The surface of this bacterial glutaredoxin posed a mixed chemical problem. Exposed aromatic rings and prolines lay among charged side chains and stretches of open loop backbone, so a binder had to cover nonpolar surface while still satisfying the polar groups beside it. A series of variants of a 121-residue nanobody was ranked against this site. All the structures and binding effects described here were predicted by computation, and none was measured.

Target sequence: MKKKIKLYTWSYCPYCKRATALLKHKNLAFTEIGIDGDPDAFEKLAAKTGQRSVPFIFIEDEFIGGYDELKALEDQNALEKMVL

Starting nanobody: EVQLVESGGGLVQPGGSLRLSCAASGFTSEDAVYYWVRQAPGKGLEWVSEIRVKNGGTKYPDSVKGRFTISRDNAKNTLYLQMNSLRPEDTAVYYCAKFDGGPDLGYKYYRGQGTLVTVSS

The predicted pose of the binder on its target:
Amino acid sequence: MKKKIKLYTWSYCPYCKRATALLKHKNLAFTEIGIDGDPDAFEKLAAKTGQRSVPFIFIEDEFIGGYDELKALEDQNALEKMVL
Amino acid sequence: EVQLVESGGGLVQPGGSLRLSCAASGFTSEDAVYYWVRQAPGKGLEWVSEIRVKNGGTKYPDSVKGRFTISRDNAKNTLYLQMNSLRPEDTAVYYCAKFDGGPDLGYKYYRGQGTLVTVSS
Repeated sequence: MKKKIKLYTWSYCPYCKRATALLKHKNLAFTEIGIDGDPDAFEKLAAKTGQRSVPFIFIEDEFIGGYDELKALEDQNALEKMVL
Repeated sequence: EVQLVESGGGLVQPGGSLRLSCAASGFTSEDAVYYWVRQAPGKGLEWVSEIRVKNGGTKYPDSVKGRFTISRDNAKNTLYLQMNSLRPEDTAVYYCAKFDGGPDLGYKYYRGQGTLVTVSS
């Protein structure tokens, strides 16, 4: 059973678009949750993760980080292994 | 470094008007989006306006649409919120905020310390 990938995103965010494009190219399923107009949701995620940027990326319940961290996992050929 | 400093808050009667200002310093990219957000006593944060740097496009929630106007003076890097037809439920601390891509990768959220608006008879 593959682990679920979830992204919390904001409109007009170029790094959110890069993250979803990367996942699509890898044929990895994901759920994108837009938090536009919900600054409380942003602040709760920021407090939980220590990150104050979008996207917030989770594999199942594990916080991975943003686009940089996702890209680093892909560059290391580790991304697909994390979702198995 | 990015800093946002709000001013212009105060006491105003219902039906009145008030104009808030936000002095922005540090970088601003073409991908930046500026916001006004507010927090009423004992409540969560609520966005009340947005303006895109790239094209000046604006958006408002229904609760303030037609009463509030966001604008930005690009030369001064100053954000404004014109608030008309104020109601007691508009009483809140108002924050200037933005999402912007910096020299670091990531689309970061910045928020000022706020200015208090009280709408009361």

Residues were numbered sequentially along each chain, not by an antibody convention. Each design was made from, and compared with, the baseline, meaning the best design up to that point.

The first design had leucine in place of Arg52, a residue in the binder's CDR2 that lay against target Tyr12. This mutation shifted predicted binding favorably. Leucine kept the contact, and binder Glu50 now also packed against Tyr12. A compact, neutral side chain probably suited the ring while leaving Glu50 freer to approach it. Leu52 entered the baseline.

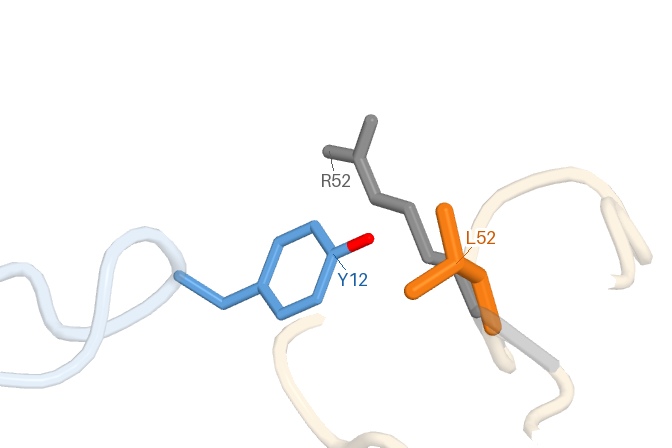
Leucine in place of binder Arg52 beside target Tyr12, with the old side chain gray, the new one orange and the target's residues blue. Each close-up shows one of several predicted models, with close polar atoms joined by dashes; the text follows the consensus of the predictions, so the two can differ.

Arginine in place of Leu52 was then combined with glycine in place of Phe99. The leucine had touched target Tyr12, and the phenylalanine, in CDR3, had touched target Trp10, Phe42 and Val54. In this variant the modelled interaction was greatly weakened, and no reliable bound arrangement emerged. The loss seemed too large for the return of arginine alone, suggesting that removal of the ring had left a hydrophobic gap.

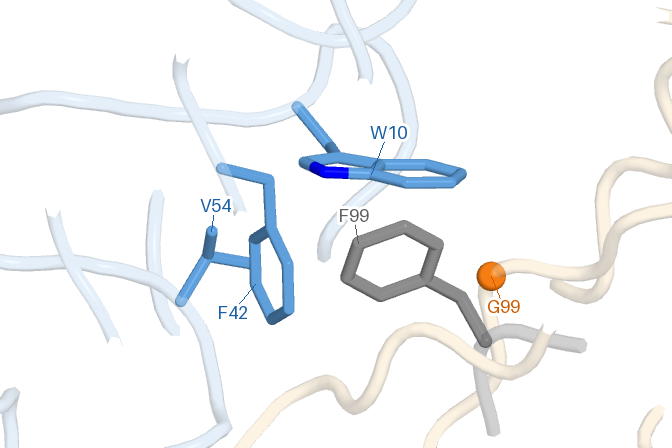
Glycine in place of Phe99, with target Trp10, Phe42 and Val54.

Another design put arginine in place of Tyr107. This CDR3 tyrosine contacted target Tyr12, Cys13, Pro14 and Val54, and shared a backbone-to-backbone hydrogen bond with Val54. Affinity was estimated to be far lower than the baseline's. The binder could not be placed with confidence, perhaps because a charged group was poorly accommodated in such nonpolar surroundings.

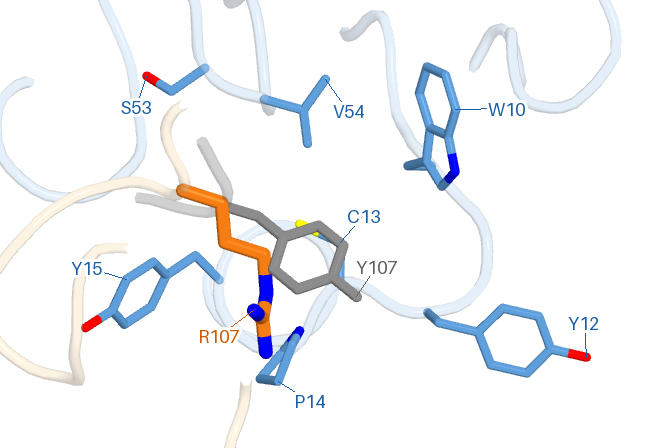
Arginine in place of Tyr107, with target Tyr12, Cys13, Pro14, Val54 and their neighbors.

Phenylalanine in place of Tyr35 removed the hydroxyl from a CDR1 residue that both touched target Trp10 and hydrogen-bonded to it. As a result, predicted affinity decreased. The ring still met Trp10, and binder Asp31 gained contact with target Pro14, but the hydrogen bond was gone. That bond was the likely advantage of tyrosine.

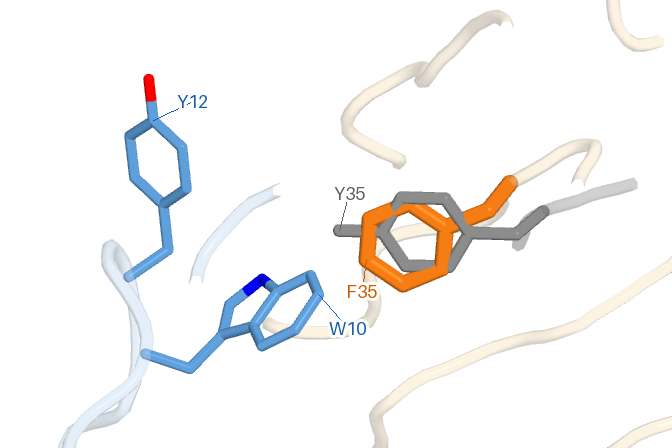
Phenylalanine in place of Tyr35, near target Trp10 and Tyr12.

Methionine in place of Phe99 introduced a flexible chain where a ring had met target Trp10, Phe42 and Val54. The variant was predicted to be a weaker binder than the baseline. Methionine reached Trp10 and Val54 but not Phe42, and binder Glu50 lost its packing against target Tyr12. The narrower chain apparently could not span the whole hydrophobic patch.

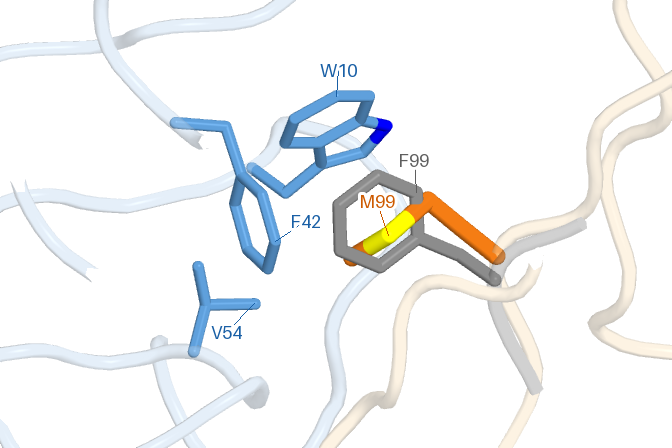
Methionine in place of Phe99, among target Trp10, Phe42 and Val54.

Proline in place of Gly106 constrained CDR3 at a point that only grazed target Tyr15, Ser53 and Val54. Placed in the baseline, it shifted computed binding unfavorably. Proline rested on Tyr15, and the backbone of binder Pro103 gained a hydrogen bond to target Arg18. However, binder Tyr107 lost its packing against Val54, and binder Glu50 lost both its packing and its hydrogen bond with target Tyr12. The stiffer loop may have made its new contacts at the expense of more useful ones.

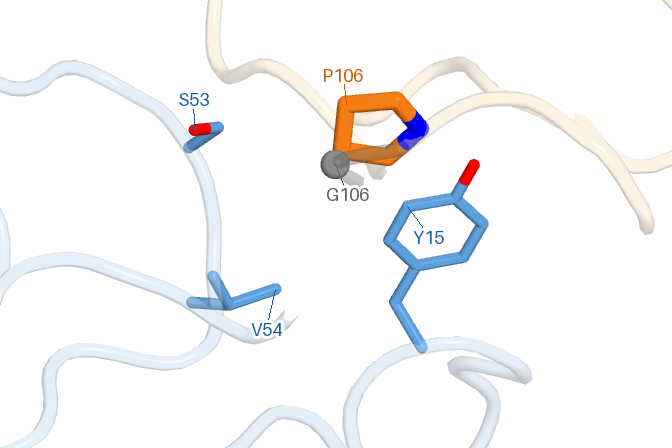
Proline in place of Gly106, beside target Tyr15, Ser53 and Val54.

Tyrosine in place of Phe99 added a hydroxyl to the ring that lay against target Trp10, Phe42 and Val54. In this variant the predicted interaction was severely weakened, leaving no dependable model of the complex. With the surrounding binder residues as they stood, the hydroxyl may have lacked room or a polar partner.

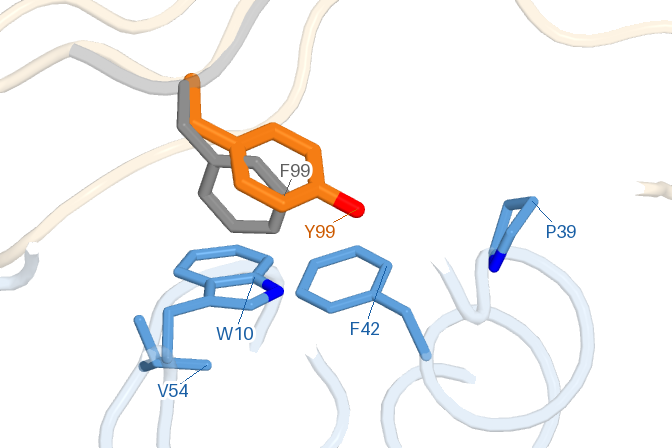
Tyrosine in place of Phe99, with target Trp10, Pro39, Phe42 and Val54.

Leucine in place of Phe99 presented a branched aliphatic group to the same target residues. Its estimated affinity fell far below that of the baseline, and its binding geometry was uncertain. Taken with the methionine result, this suggested that hydrophobicity alone was insufficient and that the reach and flat face of a ring mattered.

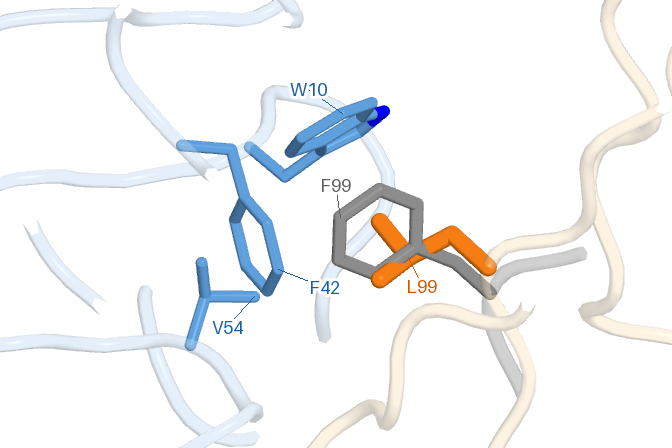
Leucine in place of Phe99, with target Trp10, Phe42 and Val54.

Glutamate in place of Gly101 added an acidic side chain at a CDR3 position that had no persistent contact with the target. With this mutation, predicted affinity increased. The glutamate only brushed target Pro14 and Tyr15, so direct contacts did not explain the gain, although replacing glycine may have steadied the loop. Glu101 joined Leu52 in the baseline.

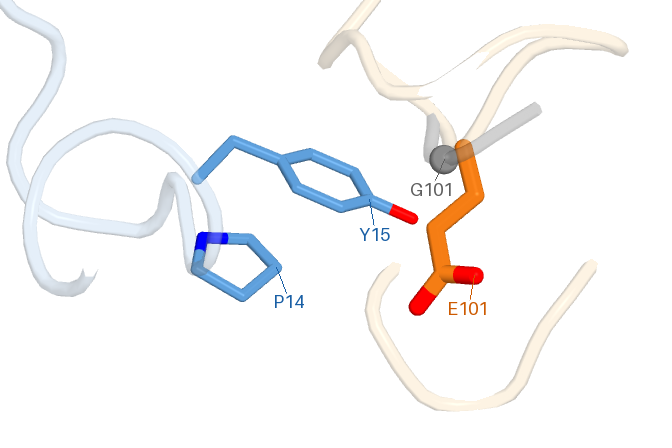
Glutamate in place of Gly101, near target Pro14 and Tyr15.

Methionine in place of Phe99 was next paired with serine in place of Leu105. The phenylalanine had contacted target Trp10, Phe42 and Val54, and the leucine, also in CDR3, target Tyr15, Tyr67 and Asp68. This design was expected to bind more weakly than the baseline. Met99 retained only Trp10, while Ser105 touched Tyr15 and hydrogen-bonded to Asp68. Binder Trp47 and Tyr107 gained contacts with target Pro39 and Trp10, respectively, but binder Glu50 no longer packed against target Tyr12. Methionine had already been unfavorable alone and could account for the decline; the part played by serine was not isolated.

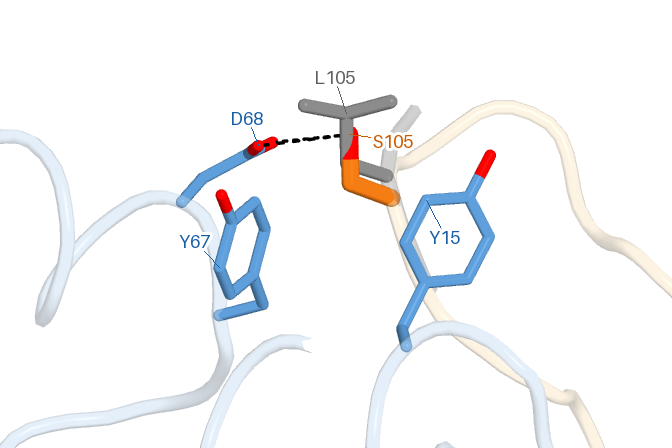
Serine in place of Leu105, with target Tyr15, Tyr67 and Asp68.

Tryptophan in place of Gly106 and isoleucine in place of Tyr107 were introduced together. The glycine had lightly touched target Tyr15, Ser53 and Val54, whereas the tyrosine had packed against target Tyr12, Cys13, Pro14 and Val54. The pair caused a large unfavorable shift in predicted binding, and no convincing complex formed in the model. Added bulk at 106 or branching near the backbone at 107 could each have disturbed the loop.

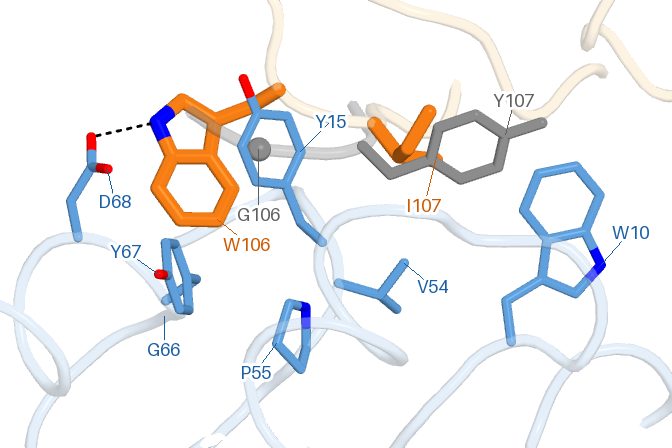
Tryptophan in place of Gly106 and isoleucine in place of Tyr107, with target residues including Trp10, Tyr15, Val54 and Tyr67.

Arginine in place of Glu50 reversed the charge of a CDR2 residue that lay against target Tyr12 and hydrogen-bonded to it. Here the computed interaction was much weakened. Arginine still made a hydrogen bond to Tyr12, and binder Tyr107 gained one to that residue's backbone, but the packing at position 50 disappeared. These modest changes hardly explained so large a loss; the charge or shorter length of glutamate may have mattered.

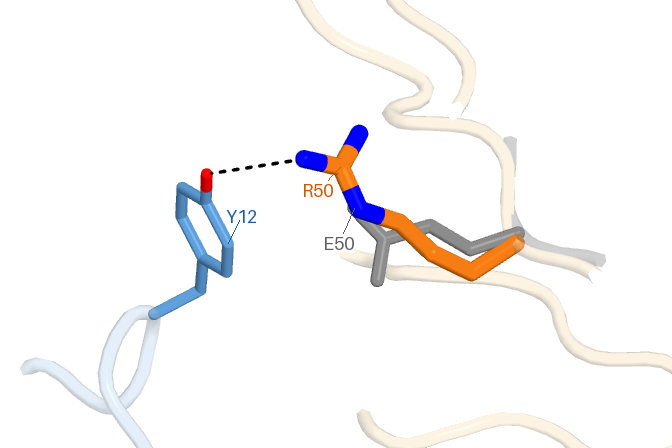
Arginine in place of Glu50, beside target Tyr12.

Isoleucine in place of Val33 enlarged by one carbon a CDR1 side chain that also touched target Tyr12. The variant's affinity was estimated to be lower than the baseline's. Isoleucine kept the contact, but binder Glu50 lost its packing against the same ring, as though the two side chains were competing for limited space.

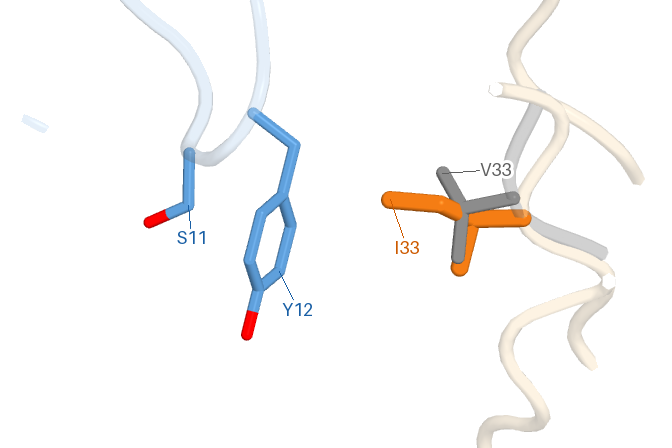
Isoleucine in place of Val33, near target Ser11 and Tyr12.

Phenylalanine in place of Val33 brought an aromatic ring to this contact with target Tyr12. Predicted affinity decreased sharply as a result, and the binder had no well-defined position on the target. The penalty had grown with side-chain size, which was consistent with crowding.

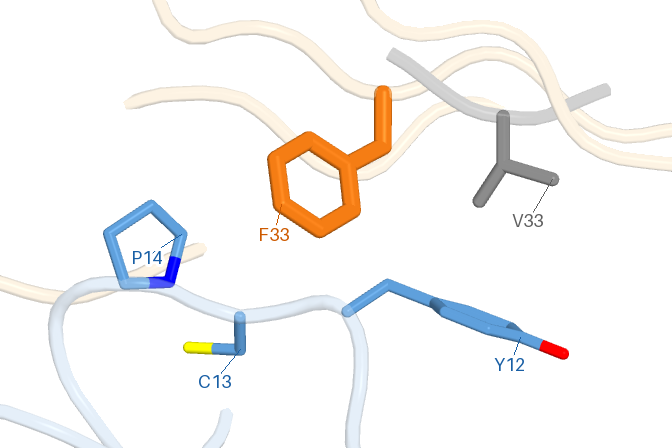
Phenylalanine in place of Val33, with target Tyr12, Cys13 and Pro14.

Glycine in place of Leu105 removed the side chain that met target Tyr15, Tyr67 and Asp68. In predicted binding, the variant was about the same as the baseline. Glycine made only glancing contact with Tyr15 and Asp68, which implied that the leucine's packing had contributed little net benefit. The baseline retained Leu105.

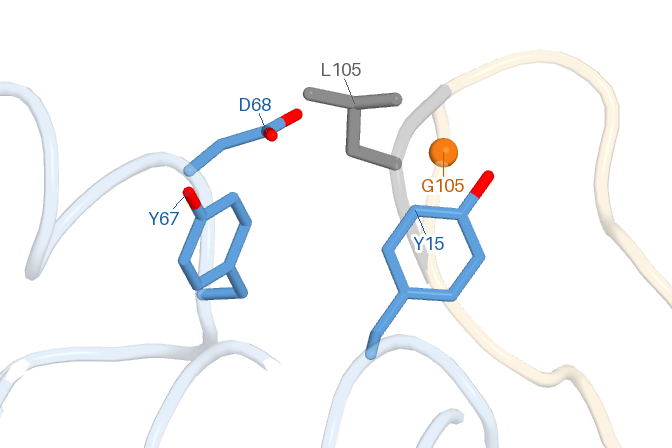
Glycine in place of Leu105, with target Tyr15, Tyr67 and Asp68.

Proline in place of Leu52 was combined with arginine in place of Tyr109. The leucine had touched target Tyr12, while the CDR3 tyrosine had rested on target Phe42 and formed a backbone-to-backbone hydrogen bond with the target's Arg52. Together the mutations shifted modelled binding far in the unfavorable direction, and no trustworthy arrangement remained. Proline might have distorted CDR2, or the new arginine might have been repelled by target Arg52, but the effects could not be separated.

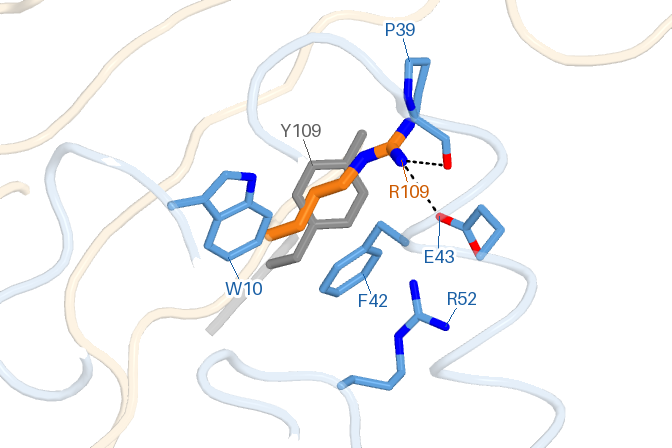
Arginine in place of Tyr109, with target Trp10, Pro39, Phe42, Glu43 and Arg52.

Valine in place of Tyr107 shortened the side chain that spanned target Tyr12, Cys13, Pro14 and Val54. In this variant the predicted interaction was greatly weakened. Valine kept the backbone hydrogen bond to Val54 and touched target Trp10, Cys13 and Val54, and binder Val33 also gained contact with Trp10. The valine at 107 no longer met Tyr12 or Pro14, however, and was probably too short to fill the site.

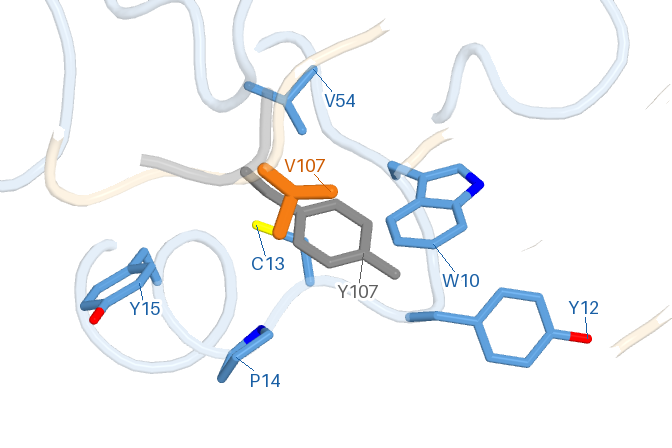
Valine in place of Tyr107, among target Trp10, Tyr12, Cys13, Pro14, Tyr15 and Val54.

Tyrosine in place of Phe99 was then paired with methionine in place of Tyr107. Both original rings had touched target Val54, with Phe99 also meeting target Trp10 and Phe42, and Tyr107 meeting target Tyr12, Cys13 and Pro14. Affinity was estimated to be higher than that of the baseline, and both mutations were carried forward.

Tyr99 kept the phenylalanine's contacts. Met107 lay against target Trp10, Cys13, Pro14 and Tyr15 and preserved the backbone bond to Val54. Binder Glu101 and Asp104 gained hydrogen bonds to target Tyr15 and Ser53, respectively, and packing against Trp10 was gained by binder Val33 and lost by binder Tyr35. Because Tyr99 had been strongly unfavorable earlier, its effect appeared to depend on its surroundings, and flexible methionine may have made room for it. Yet Glu101 had also been added in the interval, and Met107 was never examined alone, so neither mutation could be given the credit.

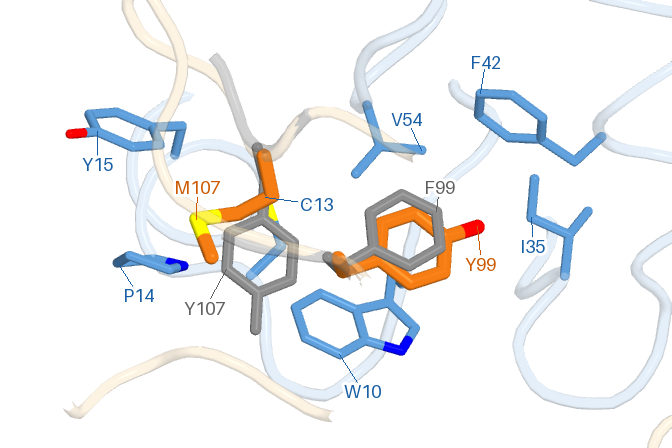
Tyrosine in place of Phe99 and methionine in place of Tyr107, with target residues including Trp10, Pro14, Tyr15, Phe42 and Val54.

Phenylalanine in place of Tyr109 removed the hydroxyl from the residue that lay on target Phe42 and bonded through its backbone to target Arg52. As a result, computed affinity dropped steeply, and the complex could not be modelled reliably. The earlier contacts did not explain this, since phenylalanine retained both the ring and the backbone groups.

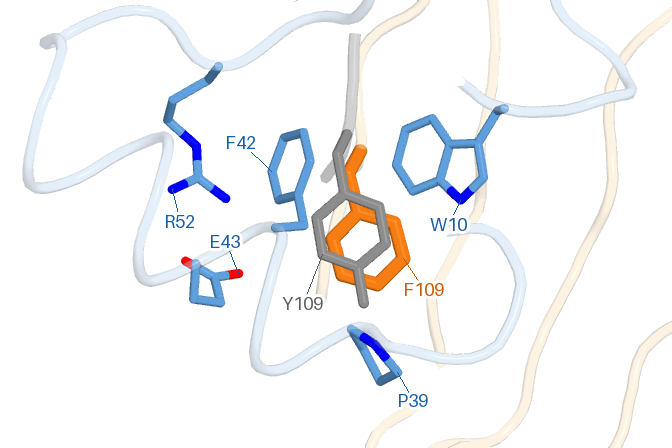
Phenylalanine in place of Tyr109, with target Trp10, Pro39, Phe42, Glu43 and Arg52.

The best design of the series therefore carried Leu52, Tyr99, Glu101 and Met107, and it was predicted to bind far better than the starting nanobody.

Its sequence: EVQLVESGGGLVQPGGSLRLSCAASGFTSEDAVYYWVRQAPGKGLEWVSEILVKNGGTKYPDSVKGRFTISRDNAKNTLYLQMNSLRPEDTAVYYCAKYDEGPDLGMKYYRGQGTLVTVSS

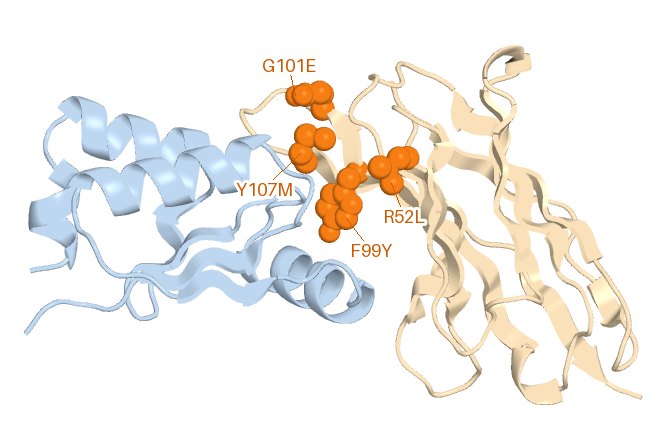
The whole final complex, with the target pale blue, the binder pale orange and the side chains that differ from the start shown as orange spheres.

The predictions favored a binder whose CDR3 closely fitted the nonpolar surface around target Trp10, Pro14, Phe42 and Val54. Binder position 99 called for an aromatic ring, and position 107 for an uncharged side chain long enough to reach Pro14. The two were best chosen together, as Phe99 with Tyr107 or, better, Tyr99 with Met107. The backbone at 107 and 109 paired with that of target Val54 and Arg52. Tyrosine was preferred at 109, glycine at 106 and glutamate over glycine at 101, whereas the side chain at 105 was dispensable.

Around target Tyr12, the preferred binder residues were a small valine at 33, a hydrogen-bonding glutamate at 50 and a nonpolar leucine at 52, while binder Tyr35 offered its hydroxyl to target Trp10. Framework residues Val37, Leu45 and Trp47 covered the target's Gly37, Pro39 and Asp40, and binder Arg111 formed a salt bridge with target Glu43, although these positions were not varied. The predictions argued against added bulk at 33, arginine at 50 or 107, nonaromatic residues at 99, proline at 106, short branched chains at 107, and removal of the hydroxyl at 35 or 109.